User: The target is the bacterial UPF0434 protein A2Y56_08125.

Target sequence: MAIDPELLEILACPVCKVSVTLTRDGAGLFCGKCLRLYPIVDDIPVMLVEEAVLVKKAKPAPPRTEIQSRRKAGAKAKPKPKAGRRPR

Starting minibinder: SKIKKSLKKAAKIIKKEDPEAGEEFEKAVEKFDDKSELAEAIAEIAKKAKKKRIKAFIESIAIKLAKM

Structure prediction before any mutation:
Amino acid sequence: MAIDPELLEILACPVCKVSVTLTRDGAGLFCGKCLRLYPIVDDIPVMLVEEAVLVKKAKPAPPRTEIQSRRKAGAKAKPKPKAGRRPR
Amino acid sequence: SKIKKSLKKAAKIIKKEDPEAGEEFEKAVEKFDDKSELAEAIAEIAKKAKKKRIKAFIESIAIKLAKM
């Protein structure tokens, strides 16, 4: 069971003492100030610095303007039919 | 205030892993209306918690309440 988002209202980063946010996959709590990602284990937010992972700031890539949903296309579409691409 | 609902949800999580700390946490939430007093009370509960993860969870809540 993922944690309830209402818990975010009462949680703070142990280092920065600012609010944390829930990651998109619901598996962690992120501090935007120090860039620490705190894991959630057994529905418990693990607010321990030594268990946190530092996230690189350059990671916020343009979200879905790219073909991130296309990652499966290569598995199916057979990407380079040597003749079929320009048949006409 | 809506934070009391969030605090009760936190109490359920604590009770699952450390029933004694969770019961004390829940009682503190009901006893103290002042956030500073509540933060102090649960910080004391965190000192008695058996699991490091539960201790840290309660301490994070105490920090947040103290800043509200």

Reply: All structures and binding effects here are predicted, not measured.

User: Round 1 changes the binder's K to E at position 9, S to P at 60 and I to V at 63. What happens?

Reply: K9 forms salt bridges with target D4 and E6, S60 hydrogen-bonds to target A12's backbone, and I63 touches target A12 and K17. Predicted affinity falls sharply. E9 faces like charges, and positions 60 and 63 lose A12. Repulsion and a helix-disrupting proline are plausible causes.

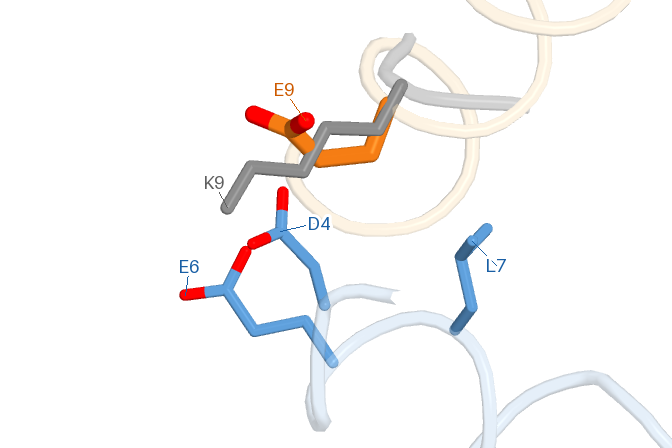
K to E at 9 near target D4 and E6, with old side chain gray, new orange and target blue. Throughout, dashed lines are the polar contacts of just the one model drawn; the text follows the consensus of the predictions, so the two can differ.

User: What about round 2: L to W at position 7, and K to R at 9 and 67?

Reply: Binder L7 touches target I10, K9 the two acids, and K67 target K17. This ranks worse. R67 gains a backbone hydrogen bond, but W7 loses I10 and R9 loses E6, perhaps outweighing it.

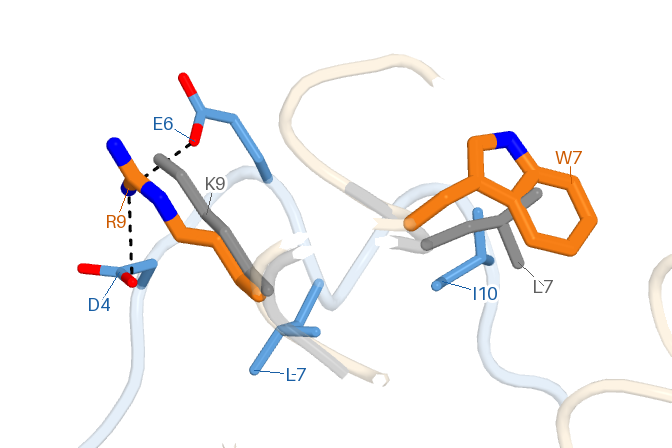
K to R at 9 and L to W at 7, with target D4, E6 and I10.

User: Round 3 has K to Y at position 5, I to F at 54 and I to L at 61.

Reply: The originals contact target E6, I44 and I10, respectively. The variant underperforms in silico. L61 adds target L11, but Y5 forfeits a salt bridge and F54 only grazes I44, which may cost more.

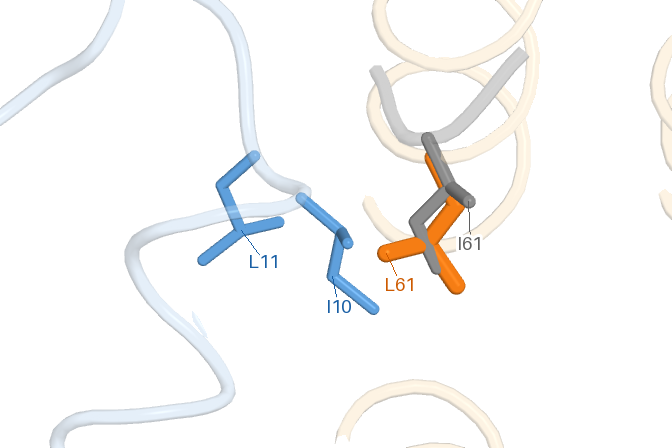
I to L at 61, beside target I10 and L11.

User: And round 4, with K to A at position 9, E to K at 17 and K to E at 31?

Reply: K9 pairs with the target's acids, E17 touches target I44, and K31 has no stable partner. Predicted affinity is essentially unchanged, so the parent sequence stays. Binder K17's new salt bridge to target D42 may offset those lost at position 9.

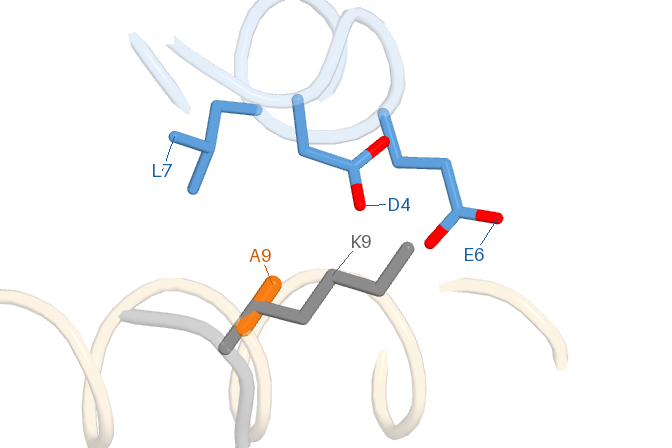
K to A at 9, near target D4 and E6.

User: Round 5 brings I to P at position 3, I to L at 13 and E to Q at 17.

Reply: Binder I3 grazes target I10, I13 grazes target L7, D43 and I44, and E17 rests on I44. The combination is predicted to boost binding and becomes the parent sequence. P3 nestles against target E9 and I10, Q17 hydrogen-bonds to target D42's backbone, and L13 changes little. Closer packing and less negative charge may both help.

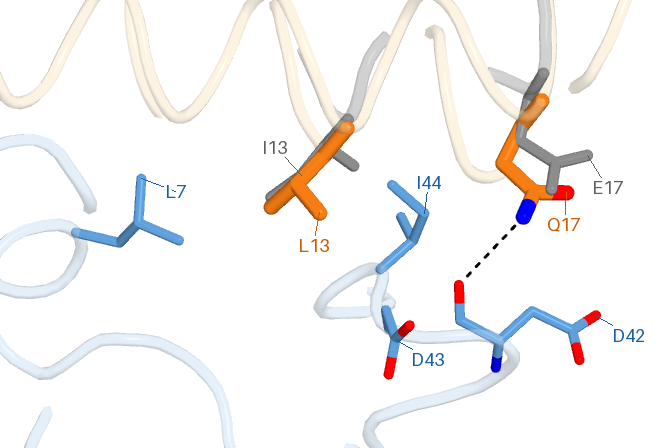
I to L at 13 and E to Q at 17, with target D42, D43 and I44.

User: How does round 6 fare: S to T at position 6, A to N at 10 and R to V at 53?

Reply: S6 hydrogen-bonds to target E6 and E9, A10 skims target L7 and I10, and R53 lies against target V41 and V46. It ranks far worse. T6 loses E9, and V53 trades V41 for target I44. Polar N10 may also suit its hydrophobic neighbors poorly.

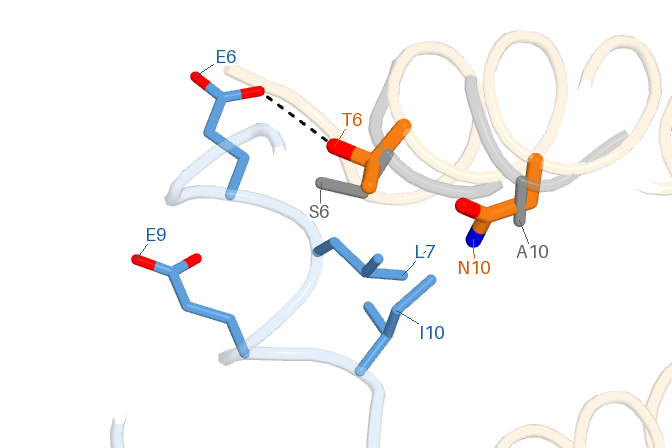
S to T at 6 and A to N at 10, with target E6, L7, E9 and I10.

User: Round 7 is A to V at position 10, F to Q at 57 and I to V at 63.

Reply: A10 makes only glancing contact, F57 covers target L11, I44 and P45, and I63 meets target A12 and K17. The predicted effect is strongly negative. V10 packs more closely, but Q57 keeps only P45 and V63 only K17, suggesting that lost hydrophobic contact dominates.

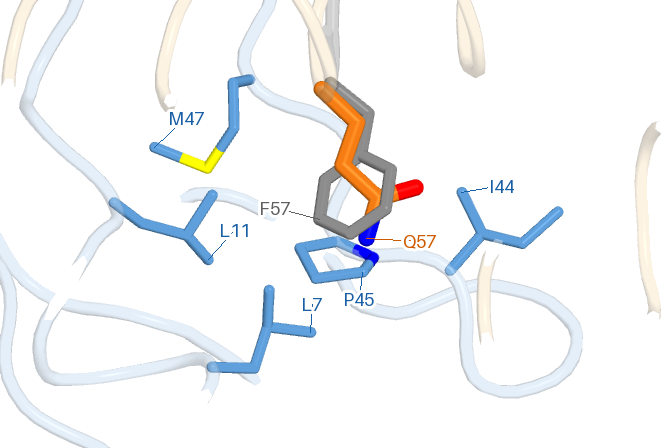
F to Q at 57, among target L11, I44 and P45.

User: What of round 8: S to M at position 6, K to R at 52 and S to P at 60?

Reply: Both serines hydrogen-bond to the target, and K52 touches target L48. These substitutions are predicted to diminish binding greatly. R52 pairs with target E50 and E51, but the serines' bonds vanish, and proline probably strains the helix.

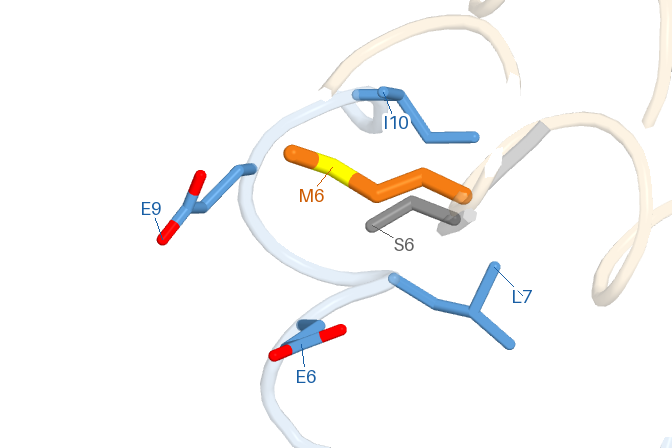
S to M at 6, beside target E6, E9 and I10.

User: Round 9 tries L to V at position 7, Q to E at 17 and I to F at 63.

Reply: Binder L7 touches target I10, Q17 bonds to target D42, and I63 contacts target A12 and K17. Predicted affinity falls. V7 retains I10, so likelier causes are E17's negative charge beside D42 and F63's loss of A12.

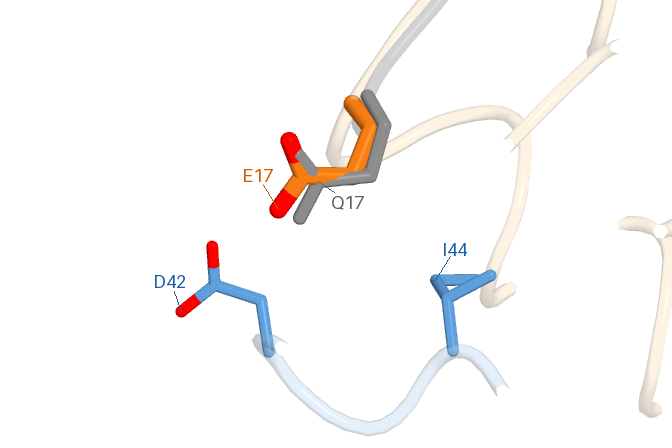
Q to E at 17, near target D42 and I44.

User: And round 10: S to I at position 6, K to H at 9 and F to Y at 57?

Reply: S6 and K9 engage the target's acids, while F57 covers its hydrophobic patch. The design underperforms badly in silico. Y57 keeps the same partners, which points toward the hydrogen bonds and salt bridges lost at 6 and 9.

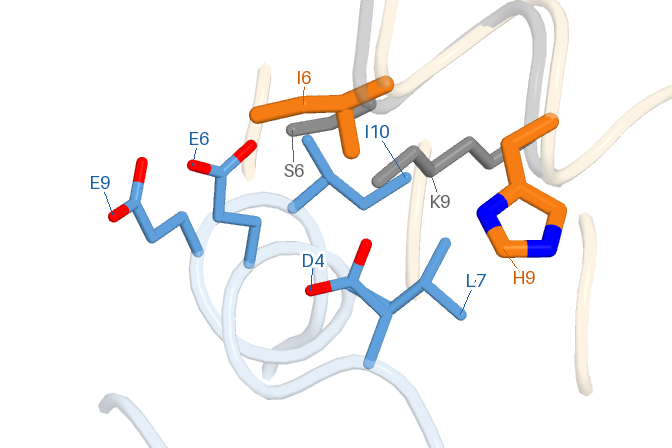
S to I at 6 and K to H at 9, with target D4, E6 and E9.

User: Round 11 makes S to A at position 6, Q to H at 17 and P to K at 19.

Reply: S6 bonds to target E6 and E9, Q17 to target D42, and P19 has no lasting contact. It ranks about level and is not kept. H17 preserves the backbone bond and K19 stays unengaged. A6 loses serine's bonds, so smallness may matter more there than hydrogen bonding.

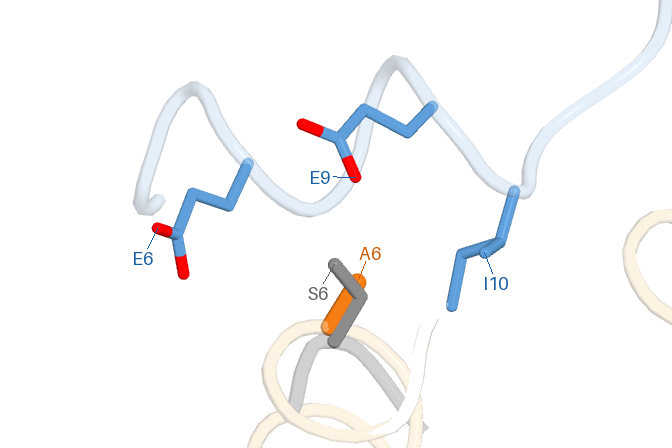
S to A at 6, beside target E6, E9 and I10.

User: What does round 12 do, with K to R at position 52, K to M at 64 and K to Q at 67?

Reply: K52 touches target L48, K64 spans target E9 through A12 and bonds to target S19, and K67 touches target K17. Predicted affinity rises, making this the parent sequence. R52 pairs with target E50, M64 lies across I10, L11, A12 and S19, and Q67 bonds to K17's backbone. Methionine plausibly suits that largely nonpolar surface, though no substitution is isolated.

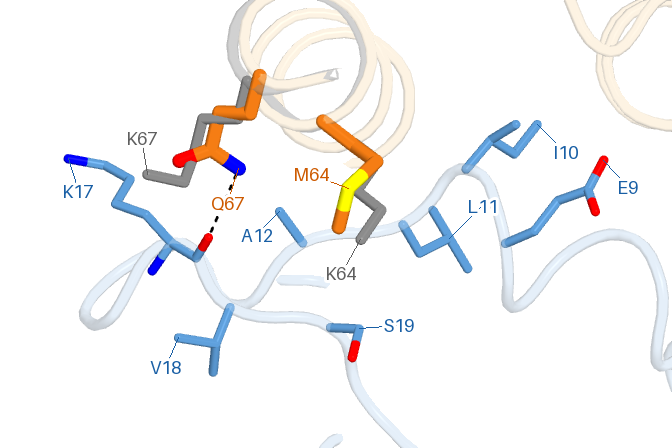
K to M at 64 and K to Q at 67, with target I10, A12, K17 and S19.

User: Round 13 has K to Y at position 9, A to Y at 10 and I to F at 63.

Reply: K9 pairs with target D4 and E6, A10 skims target L7 and I10, and I63 meets target A12 and K17. This ranks much worse. Y10 leans on L7, but the salt bridges and F63's contact with A12 are missing. The rings may be too bulky.

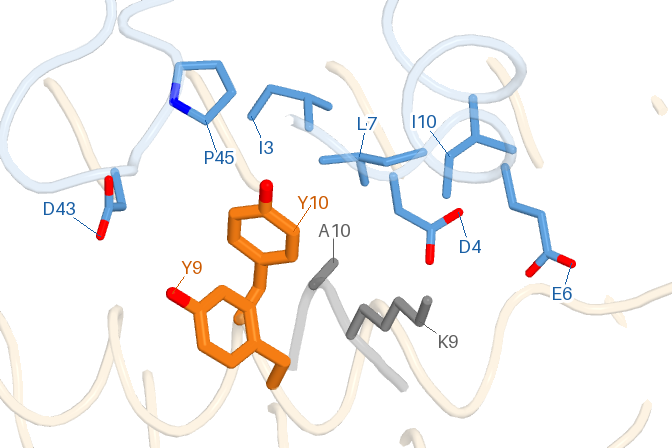
K to Y at 9 and A to Y at 10, with target D4, L7 and D43.

User: How about round 14: L to F at position 7, I to L at 54 and F to D at 57?

Reply: Binder L7 grazes target I10, I54 touches target I44, and F57 covers target L11, I44 and P45. Predicted affinity falls steeply. F7 reaches I10, but L54 and D57 hold no stable contacts. Aspartate is probably a poor match for that hydrophobic patch.

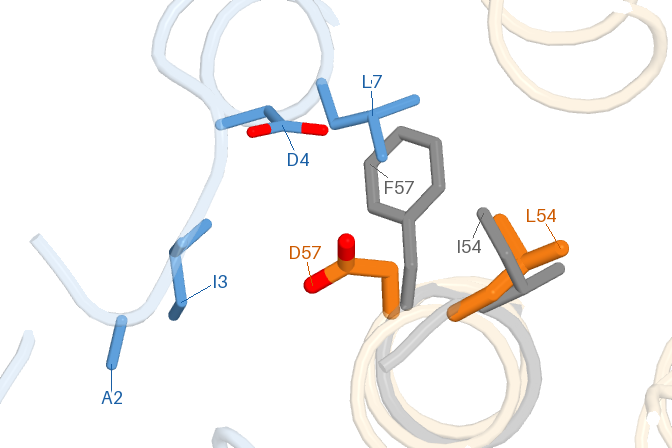
F to D at 57 and I to L at 54, with the old binder overlaid on the new pose and target A2, I3, D4 and L7 drawn.

User: Round 15 is K to S at position 5, S to K at 36 and R to K at 52.

Reply: K5 brushes target E6, S36 lacks a steady partner, and R52 contacts target L48 and E50. The predicted effect is neutral, and the parent sequence stands. S5 bonds to E6, K36 stays unengaged, and K52 keeps both contacts, suggesting either positive residue serves.

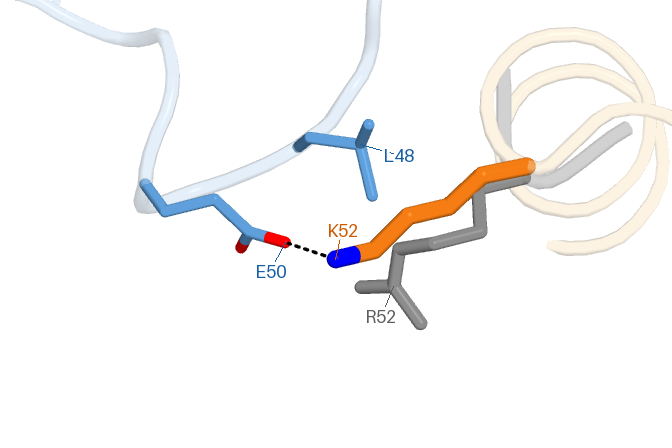
R to K at 52, beside target L48 and E50.

User: And round 16: L to E at position 13, R to K at 52 and M to Y at 68?

Reply: L13 grazes target L7, D43 and I44, R52 pairs with target E50, and M68 touches target I10. The set is predicted to diminish binding severely. K52 keeps its salt bridge, so suspicion falls on E13 repelling D43 and Y68 leaving I10.

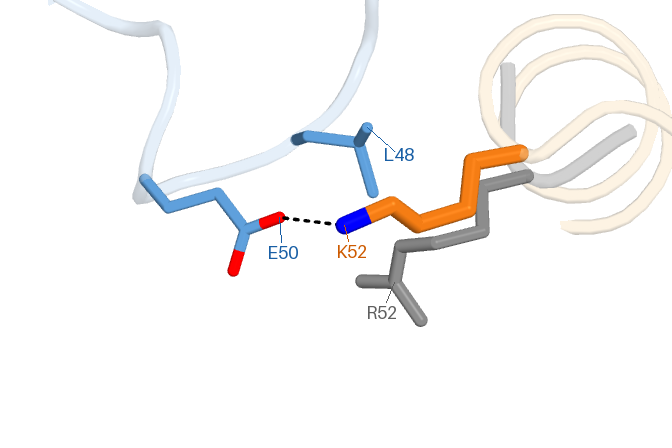
R to K at 52, with target L48 and E50.

User: Round 17 tries L to E at position 13, I to V at 54 and S to Y at 60.

Reply: L13 sits near target D43, I54 touches target I44, and S60 bonds to target A12. It ranks far worse. Y60 keeps that bond and adds target L11, while E13 faces D43's like charge and V54 loses I44, both plausible penalties.

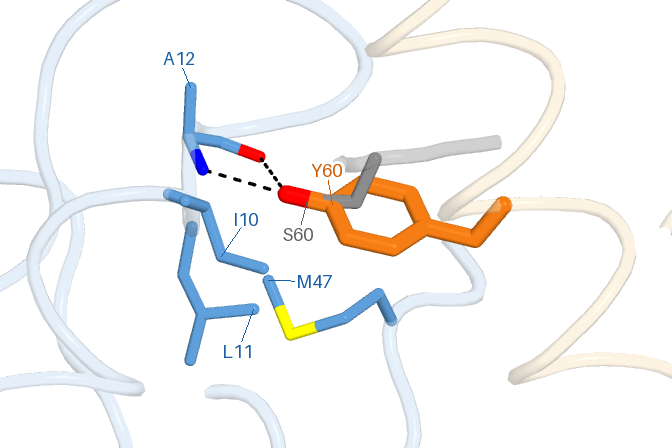
S to Y at 60, among target L11, A12 and M47.

User: Which design ranks best overall, and what does this target want?

Reply: The round 12 design, which also carries round 5's substitutions, ranks far better than the start and has a confidently predicted interface.

Final sequence: SKPKKSLKKAAKLIKKQDPEAGEEFEKAVEKFDDKSELAEAIAEIAKKAKKRRIKAFIESIAIMLAQM

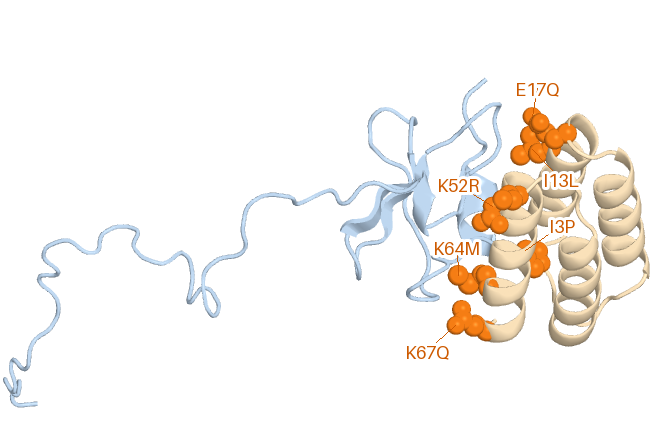
The final complex, with target pale blue, binder pale orange and substituted side chains as orange spheres.

The predictions favor a hydrophobic face on the binder's fourth helix: I54 and F57 over target I44, F57 also on target L11 and P45, and I61, I63 and M64 along target I10 to A12. Binder S60 and Q67 add hydrogen bonds to the target backbone, while positive residues at 52 and 53 meet target E50 and E51. Toward the binder's start, they favor P3 against target I10, a small residue at 6, lysine at 9 and nonacidic residues at 13 and 17.

They disfavor acids at 9, 13 and 17, proline at 60, larger residues at 6, and glutamine or aspartate at 57. Because substitutions always come in groups, each preference remains an inference.